Researcher: The target is 3-hydroxymyristoyl/3-hydroxydecanoyl-(acyl carrier protein) dehydratase from Alistipes.

Its sequence is: MKLLNGFFFVEAATTDDEGTCYRLRLDPQHVIFRAHFPGNPITPGVCIVQLVTELLEWMTGRRLELRRVVNVKFLHVLSPAERTSVQVLFRSVDFDGAQCRVKAVLKDGGLQLAQLSLICDDVTEE

The starting minibinder is: QKLFEALGAKNYKELREKYPIFDAGDPSKLKNGKDDDDFTEIPIDEFKIIKEILMEQVEKEAAKQ

Predicted complex (target, then binder):
């Protein structure tokens, strides 16, 4: 599954004391939205996790494999019928050897859509 | 199908009930003081199967073009 540059696109990046924030655009015509679900397009939760991992690869230049979903909380459905511009704020990205621990927020301005805590392995050399 | 059976579900309705991560937060459960979709330690092999089910549905939808 690959979502970057098809399902979503990076439009901008900013960094401040809260972290690095990426502005993303979703393609509302993507086949995922037709499949999930016909007449009621909803971003699948697995796609939100995949999107964050792909964006983290893009940001770090590393190949990452998701090892553990430590916690994920969905606060508001992400539908292209409601919005196609969202942000991912990386609150922390911590490497310990090949292990990467990430905390991120999917949001639209002040509205949080999801909160994610993930552990990935850096598999660039594999 | 075979992938649904691997997750102990008969159809999408049962899958969505058992694995709410598939829906990315049910709108009927949006936070208003009652329900949140909060997932602690999702088994990675189950997560991979859920992704495969999604991709099969995507392929079927793509084939309709």
């Amino acid at each position: 599954m690959k979502l970057l540059n098809g399902f979503f696109f990076v439009e901008a990046a900013t960094t401040d004391d809260e972290g690095t924030c990426y502005r993303l655009r979703l393609d509302p015509q993507h086949v995922i939205f037709r499949a999930h679900f016909p007449g009621n397009p909803i971003t699948p939760g697995v796609c939100i996790v995949q999107l964050v991992t792909e964006l983290l690869e893009w940001m770090t230049g590393r190949r990452l494999e998701l090892r553990r979903v430590v916690n994920v909380k969905f606060l508001h459905v992400l539908s292209p019928a409601e919005r196609t511009s969202v942000q991912v704020l990386f609150r922390s990205v911590d490497f310990d050897g090949a292990q990467c621990r990430v905390k991120a927020v999917l949001k639209d301005g002040g509205l949080q859509l999801a909160q994610l805590s993930l552990i990935c392995d850096d598999v660039t050399e594999e | 199908q075979k992938l649904f059976e691997a997750l102990g579900a008969k159809n999408y309705k049962e899958l969505r009930e058992k694995y709410p991560i598939f829906d990315a937060g049910d709108p009927s459960k949006l936070k208003n003081g009652k329900d949140d979709d909060d997932f602690t330690e999702i088994p990675i092999d189950e997560f991979k199967i859920i992704k495969e089910i999604l991709m099969e549905q995507v392929e079927k939808e793509a084939a309709k073009q």

All structures and binding outcomes here are computational estimates, and none has been measured.

Does the first candidate, with Phe22→Ile and Asp37→Phe in the binder, leave binding unchanged?

Modeller: No, predicted binding goes up, and this becomes the baseline. Loop residue 22 stops packing against target His36 but keeps its backbone hydrogen bonds. In the binder's strand, residue 37 still bonds to the backbone of target Phe74 and now packs against that residue too. An aromatic ring plausibly suits this neighbour better than a charge, though either substitution could supply the gain.

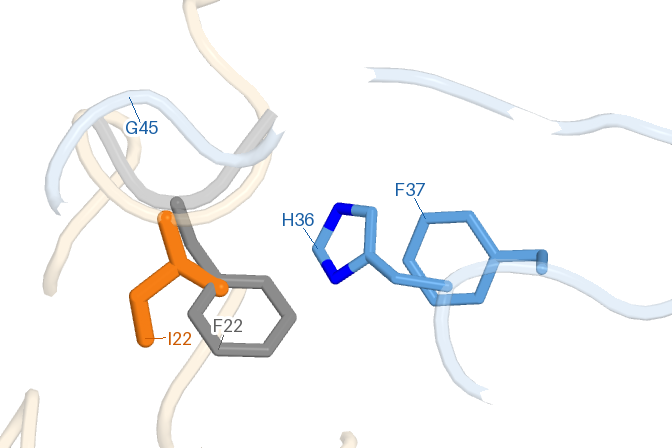
Phe22→Ile, with the old side chain gray, the new one orange, and target His36, Phe37 and Gly45 blue. These views use one predicted model apiece and draw its polar contacts as dashes; the discussion ignores those that don't recur across predictions.

Researcher: Is complex formation favoured or disfavoured by Phe47→Leu with Glu61→Met?

Modeller: Neither; it is predicted to be about the same, so the baseline stays. Both sit in the binder's last helix. Leu47 keeps target Val46 but loses Val49 and Leu66, while Met61 keeps target Ala35 but loses Arg34. New hydrogen bonds elsewhere, to target His36 and Val77, may compensate.

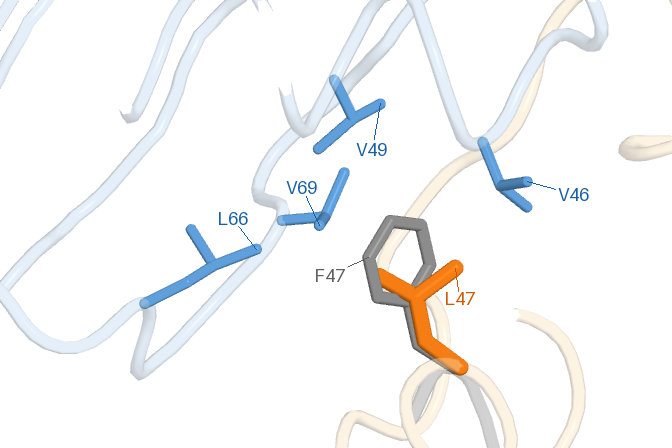
Phe47→Leu beside target Val46, Val49, Leu66 and Val69.

Researcher: Is binding impaired by Ile42→Met with Leu54→Val?

Modeller: No, predicted binding is roughly preserved, and neither is carried forward. In the loop after the binder's strand, Met42 holds target Val69 just as isoleucine does. In the last helix, Val54 still meets target Pro44 and adds Val46. Both positions stay hydrophobic, which may explain the tolerance.

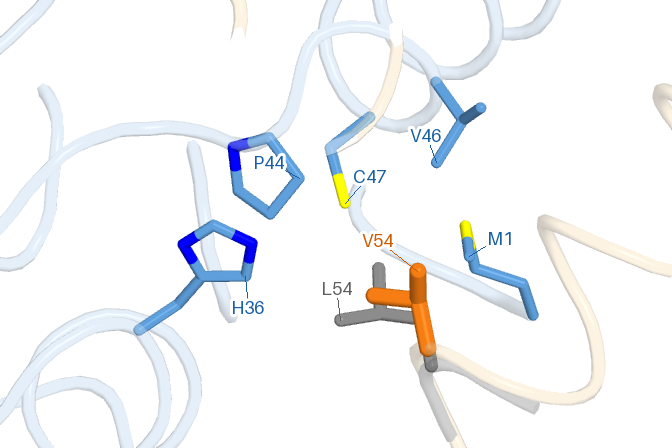
Leu54→Val among target Met1, His36, Pro44, Val46 and Cys47.

Researcher: Does Ile42→Phe alone leave binding unchanged?

Modeller: No, modelled binding rises, and Phe42 joins the baseline. It keeps the same backbone hydrogen bond and packing with target Val69, so its own contacts don't explain the gain. The ring may fit better or shift the binder, which gains contacts elsewhere with target Phe37 and Val77.

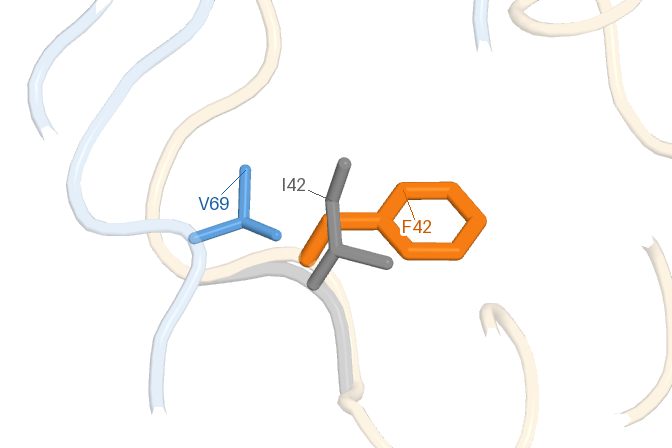
Ile42→Phe next to target Val69.

Researcher: Do Asp23→Ile and Phe37→Leu in the binder favour or disfavour the complex?

Modeller: They disfavour it in the prediction, and both are dropped. Loop residue Asp23 hydrogen-bonds to target His36, which isoleucine can do only through its backbone. Leu37 keeps the backbone pairing with target Phe74 but no longer packs against it. Either loss could be responsible.

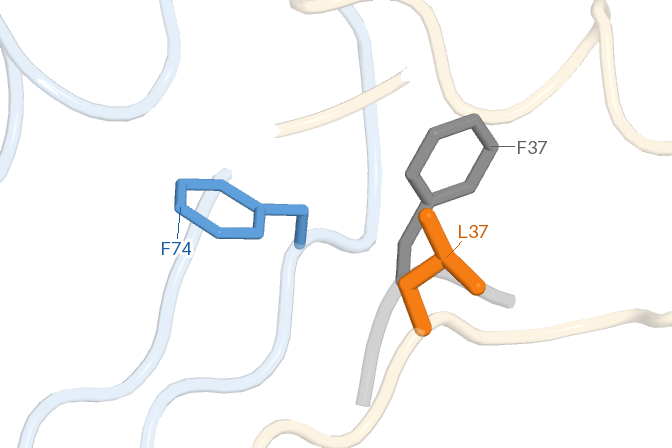
The binder's Phe37→Leu beside target Phe74.

Researcher: Is binding impaired by Ala24→Gln with Thr40→Lys?

Modeller: Not at all; predicted binding is enhanced, and both enter the baseline. Loop residue Ala24 touches only target Phe74. The longer glutamine also reaches target Ile48, Val77 and Leu78, and its amide hydrogen-bonds to the backbone of Thr43 and Leu78. In the strand, Lys40 gives up a hydrogen bond to target Asn71 and only grazes the surface. Gln24 looks the likelier contributor, but this pair cannot establish that.

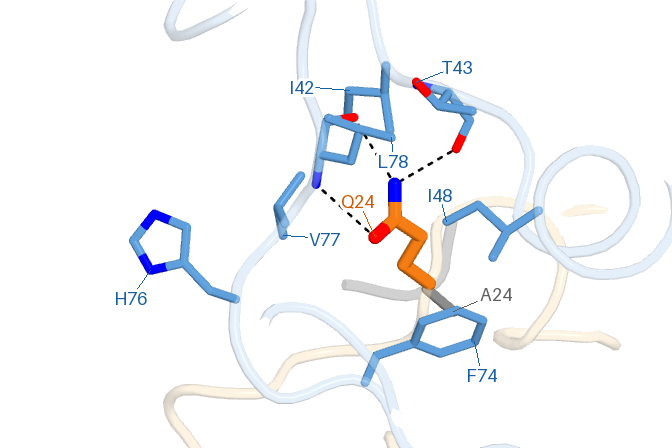
Ala24→Gln among target Thr43, Ile48, Phe74, Val77 and Leu78.

Researcher: Do Phe39→Thr and Ile50→Trp leave binding unchanged?

Modeller: No, computed binding falls sharply, so the baseline stands. Thr39 keeps the strand's backbone bond to target Val72 but loses the ring's packing against Phe74. In the last helix, bulky Trp50 touches target Gly45 as well as Val46. Hydrogen bonds to target His36 and Val69 disappear elsewhere, so lost packing, crowding or both may unsettle the fit.

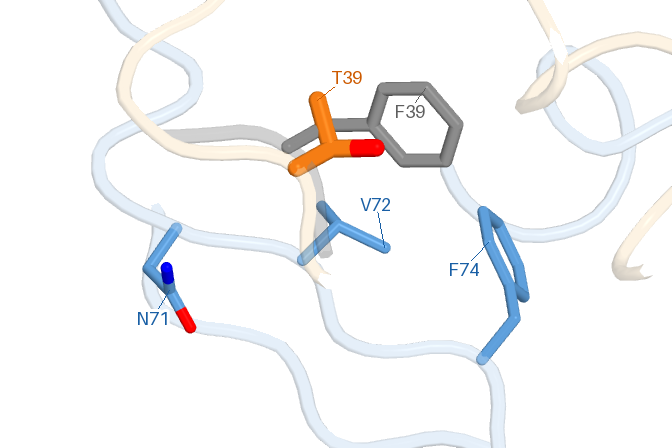
Phe39→Thr alongside target Asn71, Val72 and Phe74.

Researcher: Is complex formation favoured or disfavoured by Pro27→Tyr with Asp38→Pro?

Modeller: Strongly disfavoured, by prediction, and neither is kept. In the baseline, helical Pro27 rests on target Val77, while Asp38 hydrogen-bonds to target Asn71 and lies against Lys73. The candidate cannot be placed reliably, so its contacts are unknown. Proline restricts the backbone and could distort the strand, but that is conjecture.

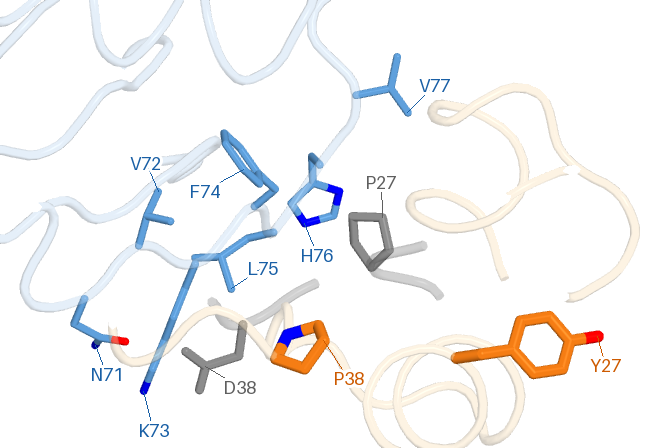
Asp38→Pro and Pro27→Tyr with target residues Asn71 through Val77.

Researcher: Is binding impaired by Gln24→Val?

Modeller: Yes, it is predicted to be impaired, so Gln24 stays. Valine touches target Gly45 and Phe74 but no longer reaches Ile48, Val77 or Leu78, and it has no amide to bond with the target backbone. This single substitution suggests that hydrophobic contact near Phe74 cannot replace glutamine's reach and polarity.

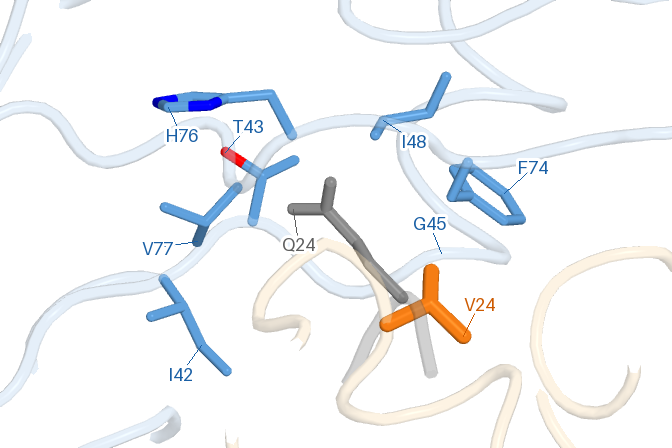
Gln24→Val among target Thr43, Gly45, Ile48, Phe74 and Val77.

Researcher: Do Ile22→Phe and Lys40→Thr, which restore starting residues, leave binding unchanged?

Modeller: No, predicted binding drops a long way, and the baseline holds. Phe22 regains packing with target His36, and Thr40 its hydrogen bond to target Asn71. However, binder Tyr12 stops packing against His36, and binder Gln24 against target Leu78. The restored contacts may come at their neighbours' expense, though neither substitution can be singled out.

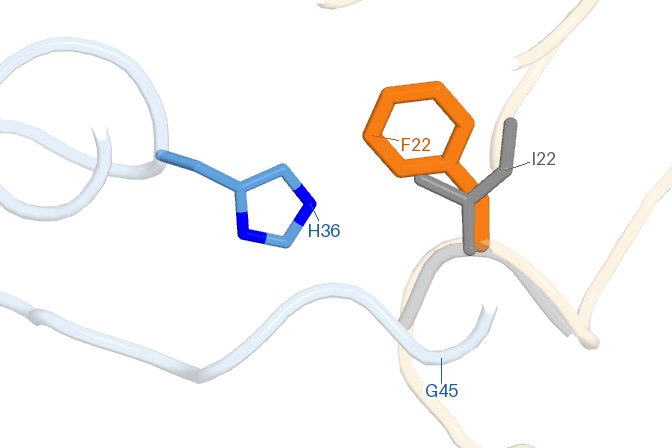
Ile22→Phe near target His36 and Gly45.

Researcher: Does Gln24→Lys favour or disfavour the complex?

Modeller: It heavily disfavours the modelled complex and is set aside. Lysine retains only the contact with target Phe74, losing the hydrogen bonds to Thr43 and Leu78. Length alone seems insufficient: a charged tip probably suits these largely hydrophobic surroundings less well than a neutral amide.

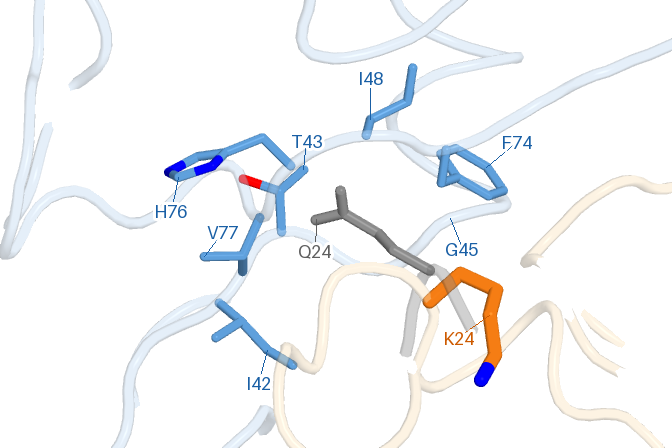
Gln24→Lys among target Thr43, Ile48, Phe74 and Val77.

Researcher: Is binding impaired by Ile22→Glu?

Modeller: Yes, severely in the prediction, so Ile22 remains. Glutamate lies against target His36, and the backbone bond to target Gly45 is gone. Binder Tyr12 and Asp23 also lose their hydrogen bonds to His36. Placing another negative charge beside Asp23 may rearrange the loop.

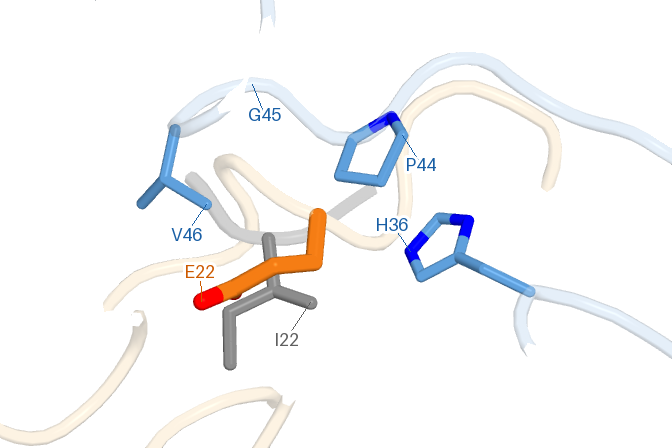
Ile22→Glu beside target His36, Pro44, Gly45 and Val46.

Researcher: Does Asp23→Ser leave binding unchanged?

Modeller: No, expected binding goes down steeply, and Asp23 is retained. Serine touches target Phe37 but lacks aspartate's hydrogen bond to His36, and binder Tyr12 loses its hold on that histidine too. The carboxylate probably helps organise this part of the interface.

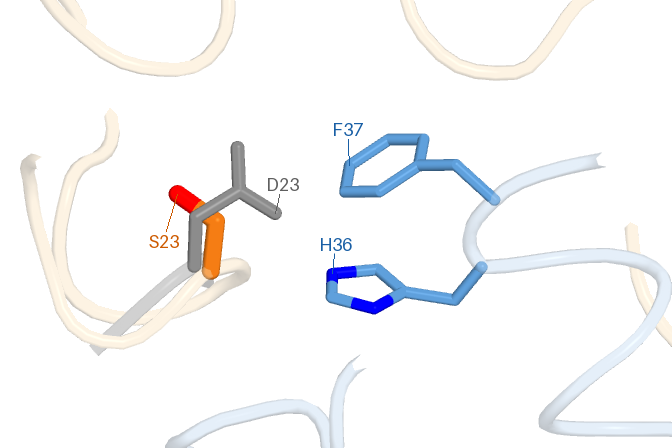
Asp23→Ser near target His36 and Phe37.

Researcher: Is complex formation favoured or disfavoured by Arg16→Met with Phe42→Tyr?

Modeller: It is predicted to be greatly disfavoured, and both are discarded. Met16, in the binder's second helix, still meets target Phe37, and Tyr42 keeps the backbone bond and packing with target Val69. The pair removes a charge and adds a hydroxyl, but the contacts don't account for the drop.

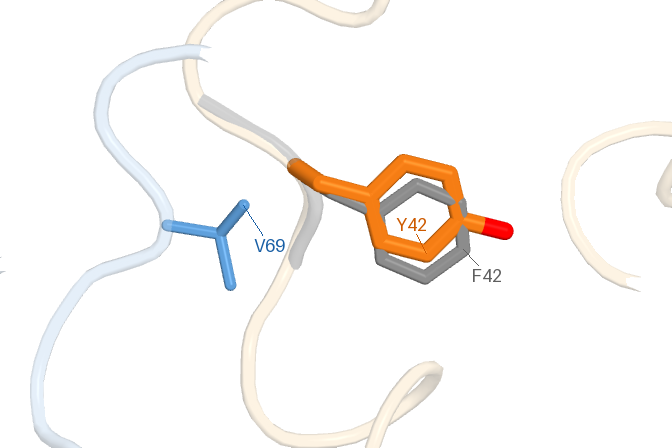
Phe42→Tyr next to target Val69.

Researcher: Is binding impaired by Gln24→Thr with Glu41→Ile?

Modeller: Yes, computed binding is badly impaired, so the baseline is unchanged. The shorter Thr24 only skims target residues Ile42 through Gly45, without glutamine's hydrogen bonds. Just past the binder's strand, Ile41 loses the salt bridge to target Arg68 and the backbone bonds to Val69 and Val70. Both sites loosen, and either could dominate.

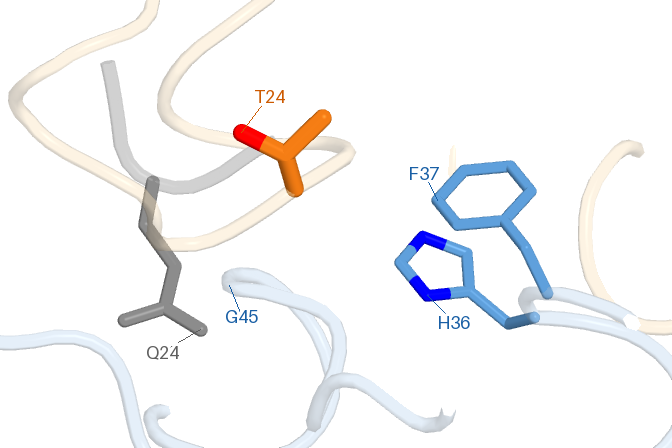
Gln24→Thr, with the old binder laid onto the new pose, near target His36, Phe37 and Gly45.

Researcher: Do Arg16→Gln and Gln24→Ser leave binding unchanged?

Modeller: No, predicted binding is much weaker, and neither is adopted. Gln16 keeps the contact with target Phe37. Ser24 still bonds to the backbone of target Thr43 and touches Phe74, but falls short of Ile48, Val77 and Leu78. That lost reach is a plausible cause, although removing Arg16 may also matter.

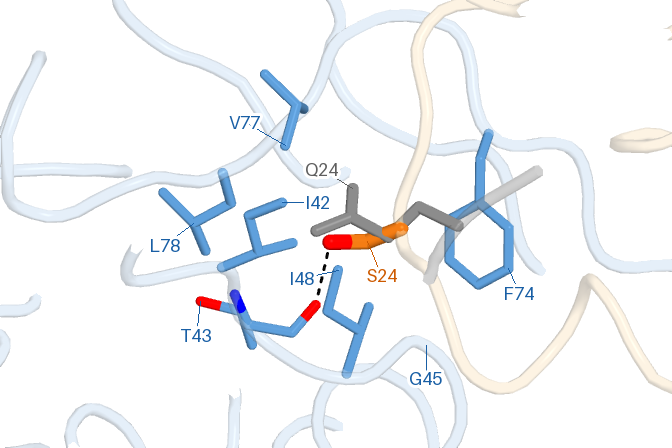
Gln24→Ser among target Thr43, Ile48, Phe74, Val77 and Leu78.

Researcher: Is the complex favoured or disfavoured by Phe47→Met?

Modeller: Favoured, according to the prediction, and Met47 enters the baseline. It keeps target Val46, Val49 and Val69 while letting go of Leu66. Binder Ile21 and Ile44 gain contacts with target Phe74 and Arg68, respectively. A flexible, unbranched side chain may settle into this hydrophobic patch more easily than a rigid ring.

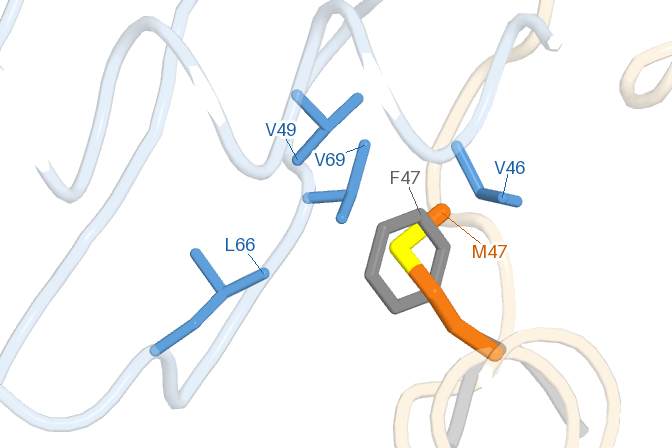
Phe47→Met beside target Val46, Val49, Leu66 and Val69.

Researcher: Is binding impaired by Tyr12→Leu with Lys51→Gln?

Modeller: Yes, modelled binding is impaired, and both are left out. Leu12, in the second helix, keeps target Phe37 but loses tyrosine's hydrogen bond and packing with His36. In the last helix, Gln51 trades contacts with target Met1 and Gln50 for a hydrogen bond to the backbone of Val46. Binder Met47 also slips off target Val49 and Val69. The cost could come from either site.

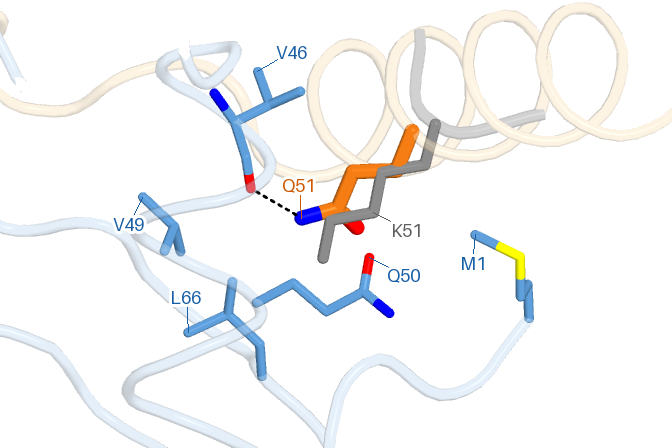
Lys51→Gln among target Met1, Val46, Val49, Gln50 and Leu66.

Researcher: Which design comes out best overall?

Modeller: The one carrying Phe22→Ile, Ala24→Gln, Asp37→Phe, Thr40→Lys, Ile42→Phe and Phe47→Met. It is predicted to bind far better than the starting design, with a confidently modelled interface.

Its sequence is: QKLFEALGAKNYKELREKYPIIDQGDPSKLKNGKDDFDFKEFPIDEMKIIKEILMEQVEKEAAKQ

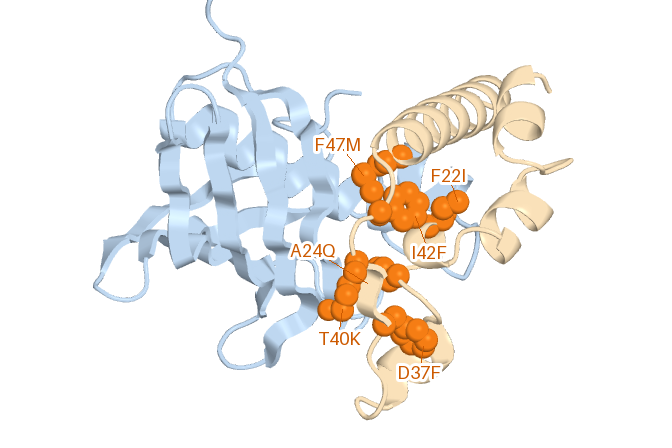
The whole final complex, with the target pale blue, the binder pale orange, and side chains that differ from the start as orange spheres.

Researcher: What does this target want from a binder?

Modeller: The predictions favour a loop that bonds to the backbone of target Gly45 and places polar groups precisely. Binder Asp23 hydrogen-bonds to target His36, as does binder Tyr12. Binder Gln24 supplies a long, neutral side chain that packs near target Phe74 and reaches the backbone of Thr43 and Leu78. Isoleucine is the preferred residue among those tried at binder position 22.

They also favour backbone pairing between binder residues 37 to 42 and target Val69 through Phe74, with binder Glu41 forming a salt bridge to target Arg68. The best design has phenylalanine at 37, 39 and 42, though only Phe42 is supported by a single substitution. In the last helix, flexible, hydrophobic Met47 suits the target's valine patch.

The predictions argue against glutamate at binder position 22, serine at 23, and valine or lysine at 24. With less certainty, because the substitutions come in pairs, they also discourage small polar residues at 24, proline in the strand, tyrosine at 42, tryptophan at 50, and replacing the binder's Tyr12, Arg16, Phe39, Glu41 or Lys51.